The target is a bacterial cupin domain-containing protein.

Target sequence: MKECYSGKIKDLPTADAGTHMLGGEKRIVFGPERFWPTHVMRCFTLQPGGMAANNHHPWEHWFVCIGGHGKFQVGEDVYDIENGTWVYVPPEVPHGFWNSSESEELVCLCTVTVEGDTDPLAAVRGC

Starting minibinder sequence: GIENLSPAQREYLIEQVNESIKNVRDQYKAQKKEMSPSASSKRAKRLYEEEMKRLRKLKKELSQ

Predicted complex (target, then binder):
Amino acid sequence: MKECYSGKIKDLPTADAGTHMLGGEKRIVFGPERFWPTHVMRCFTLQPGGMAANNHHPWEHWFVCIGGHGKFQVGEDVYDIENGTWVYVPPEVPHGFWNSSESEELVCLCTVTVEGDTDPLAAVRGC
Amino acid sequence: GIENLSPAQREYLIEQVNESIKNVRDQYKAQKKEMSPSASSKRAKRLYEEEMKRLRKLKKELSQ
């Protein structure tokens, strides 16, 4: 079969968002099953009131907002995010983000190493 | 299922649930500080309460 090298993120299937994302959807844009063996680029779409829980861990994040309006916490700092905003999260630094709009989805790309795209509770969650 | 977990596996998963509870709570506190009362803040509270209920239920099941 011929491989497709271009497409729309919204046409990709949703993936399990895990235990730390509320009111949102996750799609894998690139990753081991999609052209990128060492990293996973996730697209998160948060509804108004949605959030990604504050967390810290040994892997870093490369984040880009591609639509909507939100806030992103890195350590004790809170940044406004909108289309074109980038955020770097160093290893072990607490971080989280949320949709600050009343009416628009917040759409963001978040890239991690393959190890960073894990949920230790996946096997025992009720979903 | 969780009925087949070893004691060590149960302890590890309980620790992971506790970490998730802390992470969700910390995020909601940060979010609440930055939000005015609104439809979005009510949705955020509902999402938070539902997830905390789910996590506490899982913790209880793992602890049996």

All structures and binding effects described here are computed predictions, not measurements.

## Trial 1: Y12R and E51N

Y12R with E51N in the binder: good idea or bad idea for predicted binding?

Prediction: Bad idea; binding drops. Binder Y12 only grazes target P120, and the arginine finds no lasting partner. On helix 2, N51 keeps the glutamate's contact with target L22 and adds a hydrogen bond to the backbone of target T19. However, binder Q16, Q27 and Q31 lose touch with target L121, A52 and M51, respectively, which may outweigh the new bond. The starting design remains the parent sequence.

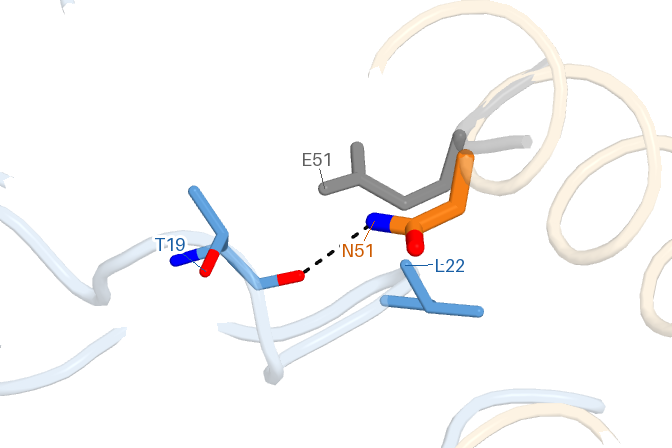
E51N near target T19 and L22, with the old side chain gray, the new one orange and target residues blue. Dashes in these pictures mark polar contacts in a single prediction; some don't hold up in repeat predictions, and the text doesn't count them.

## Trial 2: N23D

Weaker or stronger in the model: the binder with N23D?

Prediction: Neither. On helix 1, binder N23 lies against target N54 and N55 and hydrogen-bonds to the latter. Aspartate stays against target N54 but bonds to H56 instead. Trading one polar partner for another appears to be an even exchange, and the substitution is not kept.

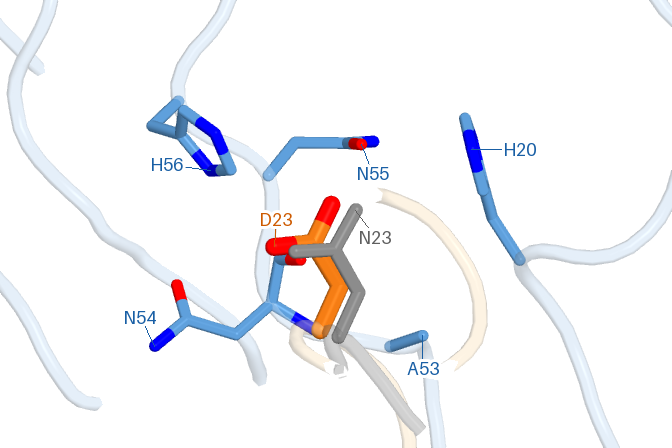
N23D with target H20, N54, N55 and H56.

## Trial 3: Q27T

Is Q27T expected to increase the binder's affinity for the target?

Prediction: Yes, an increase is expected. Binder Q27, on helix 1, spreads across target strand residues M51, A52, A53, N54, G96 and W98. Threonine touches only M51, A53 and N54, but preserves the hydrogen bond to the target's N54 backbone. A shorter, less flexible side chain may make that bond at a smaller cost in lost motion, though the contacts alone do not explain the gain. This design becomes the parent sequence.

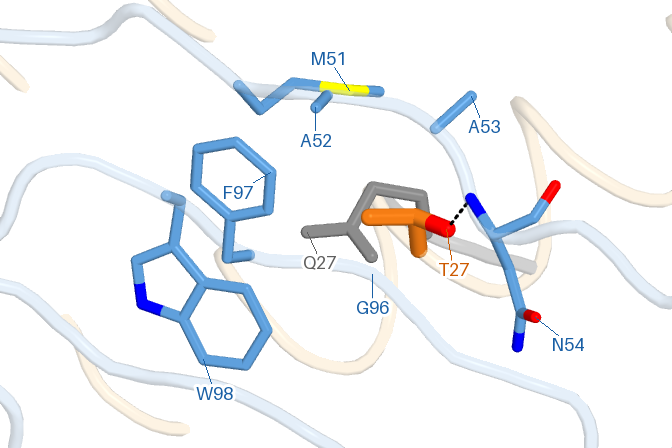
Q27T among target M51, A53, N54, G96 and W98.

## Trial 4: E51L and R54V

Is E51L with R54V likely to strengthen binding?

Prediction: No, the pair probably weakens it. In the parent sequence, E51 on helix 2 rests against target T19 and L22, whereas leucine reaches only L22. Binder R54 sits near the similarly charged target R125, and valine makes no steady contact. Any relief from repulsion may be offset by the lost T19 contact or by valine's poor fit to a helix. Both substitutions are dropped.

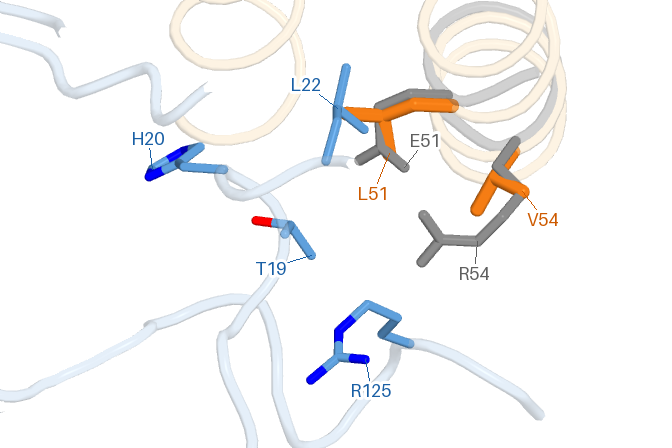
E51L and R54V with target T19, H20, L22 and R125.

## Trial 5: G1A

Does G1A bring about stronger predicted binding than that of the parent sequence?

Prediction: No; binding matches the parent's. Binder G1, in the loop at the start of the chain, just brushes target C127, and alanine has no stable contact. The added methyl group seems to have nothing to rest on, and glycine stays.

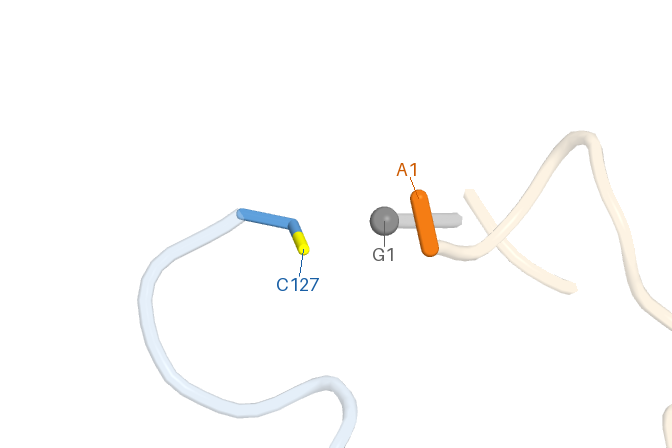
G1A with target C127.

## Trial 6: R43D

How about R43D: good idea or bad idea for modelled binding?

Prediction: Neither, really. Binding holds steady. Binder R43, on helix 2, hydrogen-bonds to the backbone of target P48, while the shorter aspartate only skims target P48 and G49. Since both the lost bond and the reversed charge are tolerated, the arginine probably contributes little. The parent sequence is unchanged.

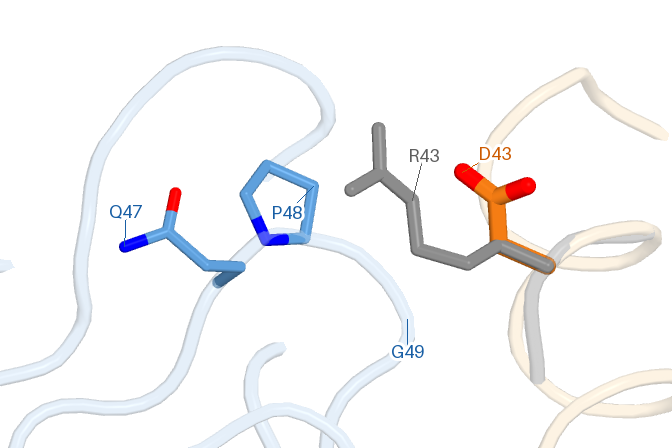
R43D beside target Q47, P48 and G49.

## Trial 7: S20A

Is the binder with S20A predicted to be weaker or stronger?

Prediction: Neither. Binder S20, on helix 1, hydrogen-bonds to target H20 in the starting design, but in the current parent it makes only glancing contact with target T19 and L121. Alanine does the same, suggesting that the hydroxyl is dispensable in this setting. Serine is retained.

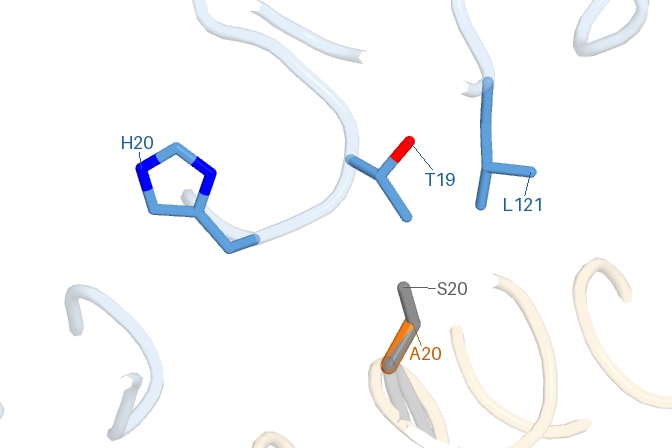
S20A with target T19, H20 and L121.

## Trial 8: L47I and R54T

Are L47I and R54T together expected to increase affinity?

Prediction: No; a decrease is expected. On helix 2, binder L47 covers target loop residues L22 and G23, but isoleucine meets only L22. Threonine at binder position 54 removes the like charge near target R125 and hardly touches that residue. Binder Q31 also loses contact with target M51. Both new side chains branch next to the backbone, which may suit this helix poorly, but their effects cannot be separated. Neither is carried forward.

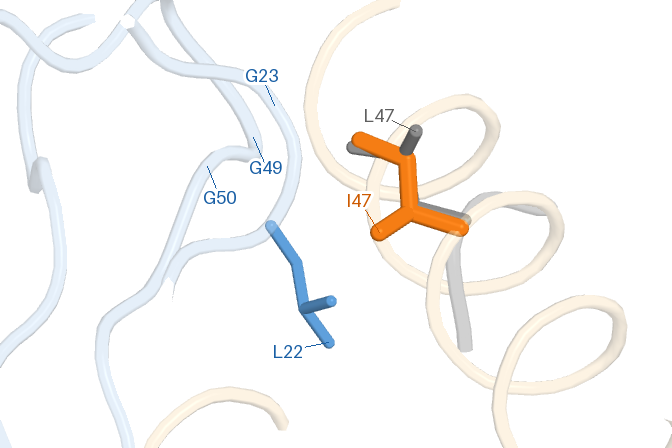
L47I with target L22, G23, G49 and G50.

## Trial 9: N23D and R43P

Is N23D with R43P likely to strengthen binding?

Prediction: No, probably neutral. Binder N23 here touches target N54 and bonds to its backbone; aspartate instead bonds to target H20 and lies against H20 and N55. Proline at binder position 43 gives up the bond to the target's P48 backbone. Elsewhere, binder V24 gains contact with target L22, binder E34 trades its salt bridge to target K71 for packing against K71 and V78, and binder S38 loses its bond to target E102. Gains and losses seem to cancel, and the parent sequence stands.

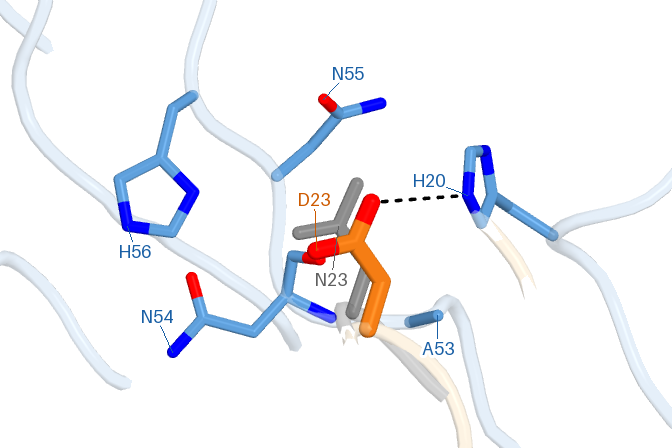
N23D with target H20, A53, N54, N55 and H56.

## Trial 10: A30S

Does A30S give stronger computed binding than the parent sequence?

Prediction: No; binding is about the same. Binder A30, on helix 1, sits against target W98. Serine keeps that contact and adds a hydrogen bond to target Q73, while binder T27 also reaches W98. The new bond may only repay the cost of taking the hydroxyl out of water. Alanine stays.

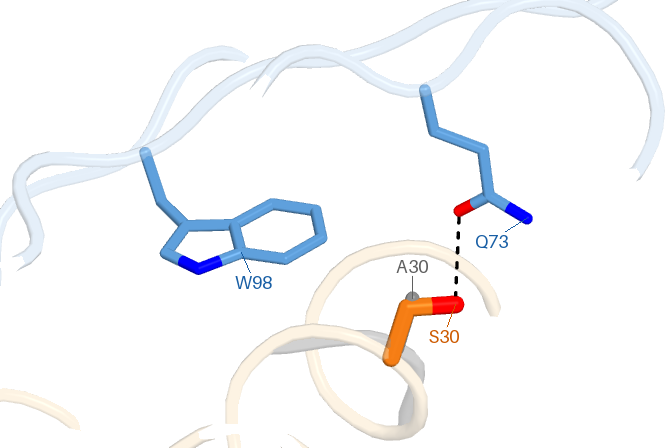
A30S beside target Q73 and W98.

## Trial 11: Q31R

And Q31R: good idea or bad idea for predicted binding?

Prediction: Good idea, affinity rises. Binder Q31, on helix 1, bonds to the backbone of target G49 and touches M51 and W98. Arginine keeps only the W98 contact, but its neighbours adjust: binder Y28 now meets target M51, and binder E34 lies against target K71 and V78 in place of its salt bridge. Arginine's long, positively charged side chain often pairs well with an aromatic ring, so that pairing or the surrounding repacking could account for the gain. Q31R joins the parent sequence.

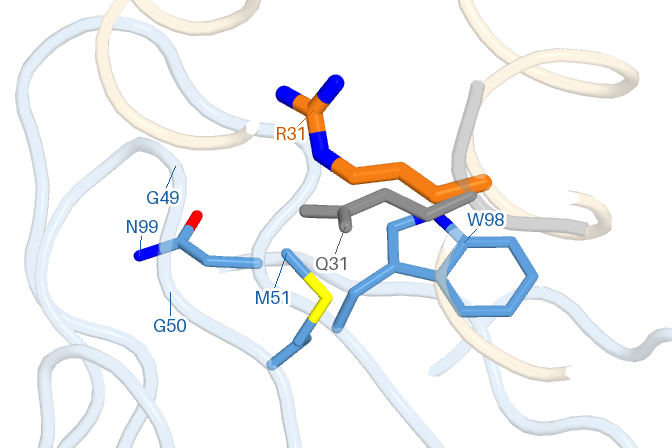
Q31R with target G49, M51 and W98.

## Trial 12: V24I and E34H

Weaker or stronger, as modelled: the binder with V24I and E34H?

Prediction: Stronger. Both substitutions lie on helix 1. Binder V24 only brushes target T19, L22 and A53, whereas the larger isoleucine settles against target H20. Binder H34 touches the same target residues as the glutamate did, K71, V78 and W98. Isoleucine may fill space better, and a mostly neutral ring may suit the largely nonpolar patch at V78 and W98, but neither change is tested alone. Both enter the parent sequence.

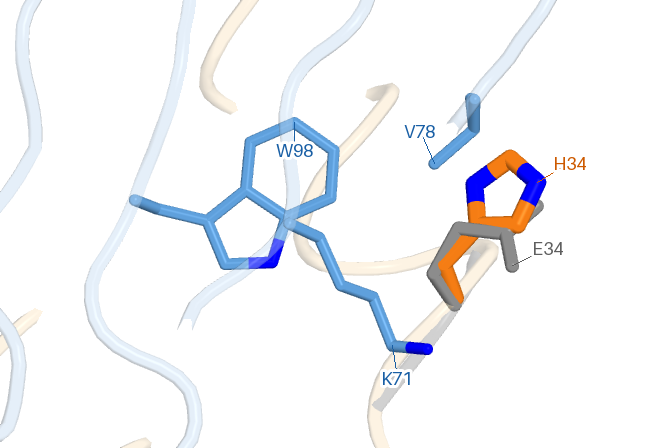
E34H with target K71, V78 and W98.

## Trial 13: S20N and L58M

Are S20N and L58M expected to raise the binder's affinity?

Prediction: No; a decrease is expected. Binder S20 now touches and hydrogen-bonds to target H20, while asparagine bonds to target T19 instead. On helix 2, M58 keeps the leucine's contact with target V124 and adds L121. Binder L13 also gains target L121, but binder I2 loses target V124 and binder T27 loses target A53. As alanine is tolerated at position 20 in an earlier parent, added bulk at either site may matter more than the lost serine bond. The pair is discarded.

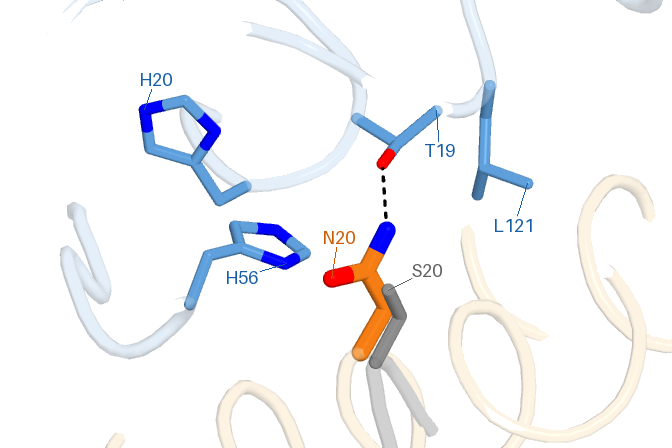
S20N with target T19, H20, H56 and L121.

## Trial 14: M35I and S38R

Is M35I with S38R likely to strengthen binding?

Prediction: No, it probably weakens it. In the loop between the binder's helices, M35 spans target K71, W98 and S100, but isoleucine reaches only S100. Binder S38 hydrogen-bonds to target E102; arginine merely rests against it, despite their opposite charges. The lost reach, the lost bond or both could be responsible. The parent sequence keeps its loop.

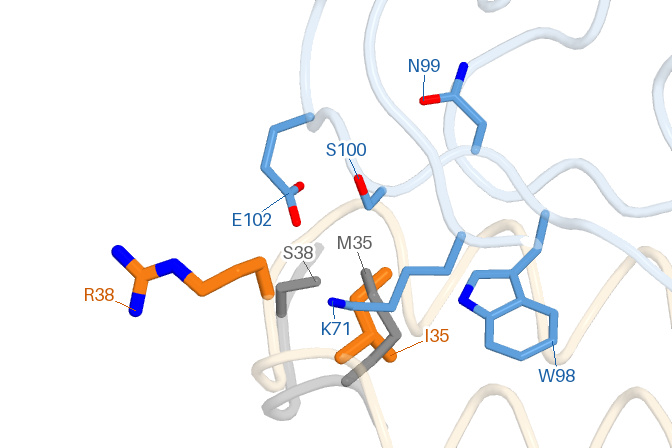
M35I and S38R with target K71, W98, S100 and E102.

## Trial 15: R31P and A44L

Do R31P and A44L bring about stronger predicted binding than that of the parent sequence?

Prediction: No, binding weakens greatly. Binder P31 still touches target W98, as arginine does, and L44 on helix 2 adds target M51 to alanine's contact with G49. Yet binder S20 loses its bond to target H20, binder I24 loses contact with that same histidine, and binder M35 parts from target K71. Proline lacks the backbone hydrogen a helix needs and may distort helix 1, although crowding by leucine could also contribute. Neither substitution is kept.

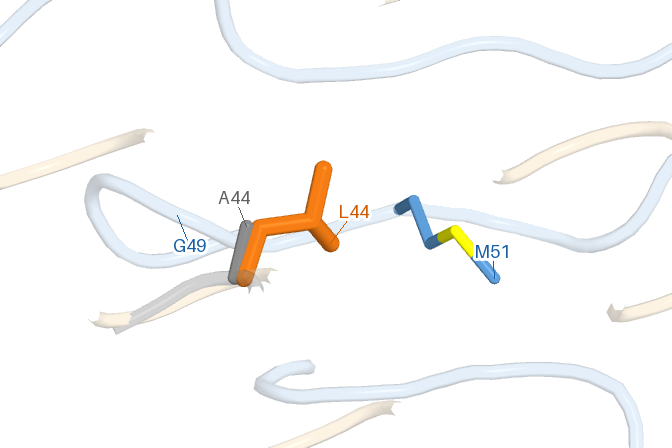
A44L beside target G49 and M51.

## Trial 16: E11A

What about E11A: good idea or bad idea for computed binding?

Prediction: Neither, really. Binding holds steady. At this position on binder helix 1, neither glutamate nor alanine has a lasting contact with the target, which probably explains why removing the charge matters so little. The parent sequence stays as it is.

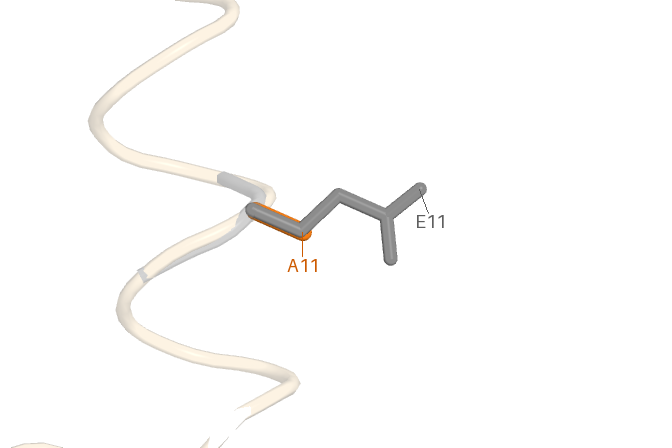
E11A, with no target residue close enough to be drawn.

## Trial 17: E19Q

Weaker or stronger in prediction: the binder with E19Q?

Prediction: Neither. Binder E19, on helix 1, lightly touches target N55 and H56. Glutamine, similar in size but uncharged, makes fuller contact with H56, apparently too small a change to matter. It is not adopted.

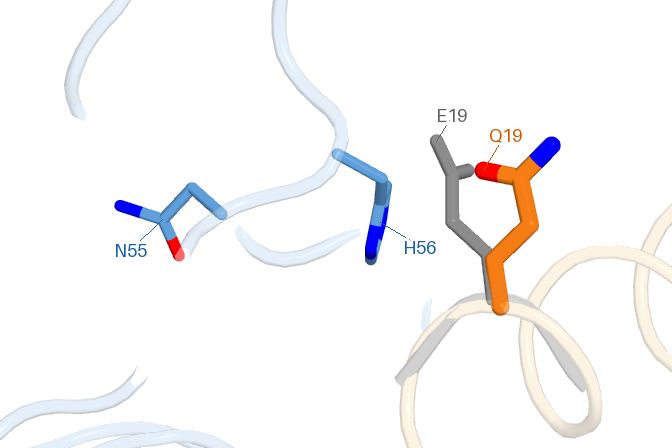
E19Q beside target N55 and H56.

## What does this target want from a binder?

The best design comes from trial 12 and carries V24I, Q27T, Q31R and E34H. It is predicted to bind far better than the starting design, and its interface is modelled with confidence.

Final sequence: GIENLSPAQREYLIEQVNESIKNIRDTYKARKKHMSPSASSKRAKRLYEEEMKRLRKLKKELSQ

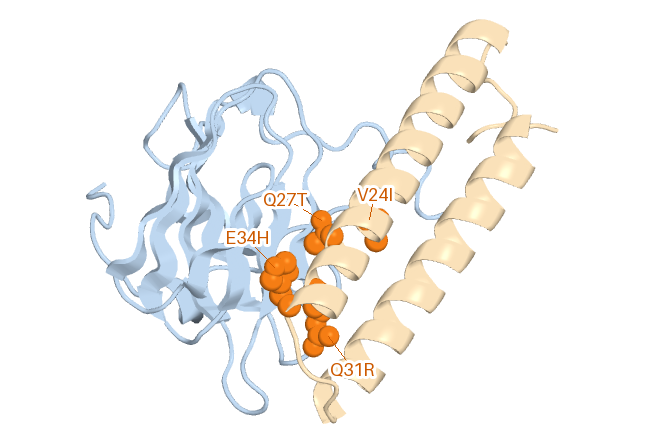
The whole final complex, with the target pale blue, the binder pale orange and the side chains that differ from the start as orange spheres.

The predictions favor an intact helix 1 fitted against the target's strands around M51 and W98. They prefer compact threonine to glutamine at binder position 27, and arginine to glutamine at 31, next to target W98. Isoleucine at 24, against target H20, and histidine at 34, against target K71, V78 and W98, are favored as a pair. A small alanine or serine serves at binder positions 20 and 30.

Around this centre, the models favor keeping the long binder M35 against target W98, binder S38 bonded to target E102, and binder L47 and E51 against target L22, though each is tested only in a double substitution. Binder I2, L13, V17 and L58 provide nonpolar cover for target L121 and V124. The changes tried at binder positions 1, 11, 19, 23 and 43 make little predicted difference.

The predictions argue most strongly against proline at binder position 31 combined with a bulky residue at 44. They also disfavor the pairs that enlarge 20 and 58, replace 35 and 38, replace E51, or put valine or threonine at 54. An extra hydrogen bond is not enough to improve predicted binding here; how the neighbouring side chains fit together appears to matter more.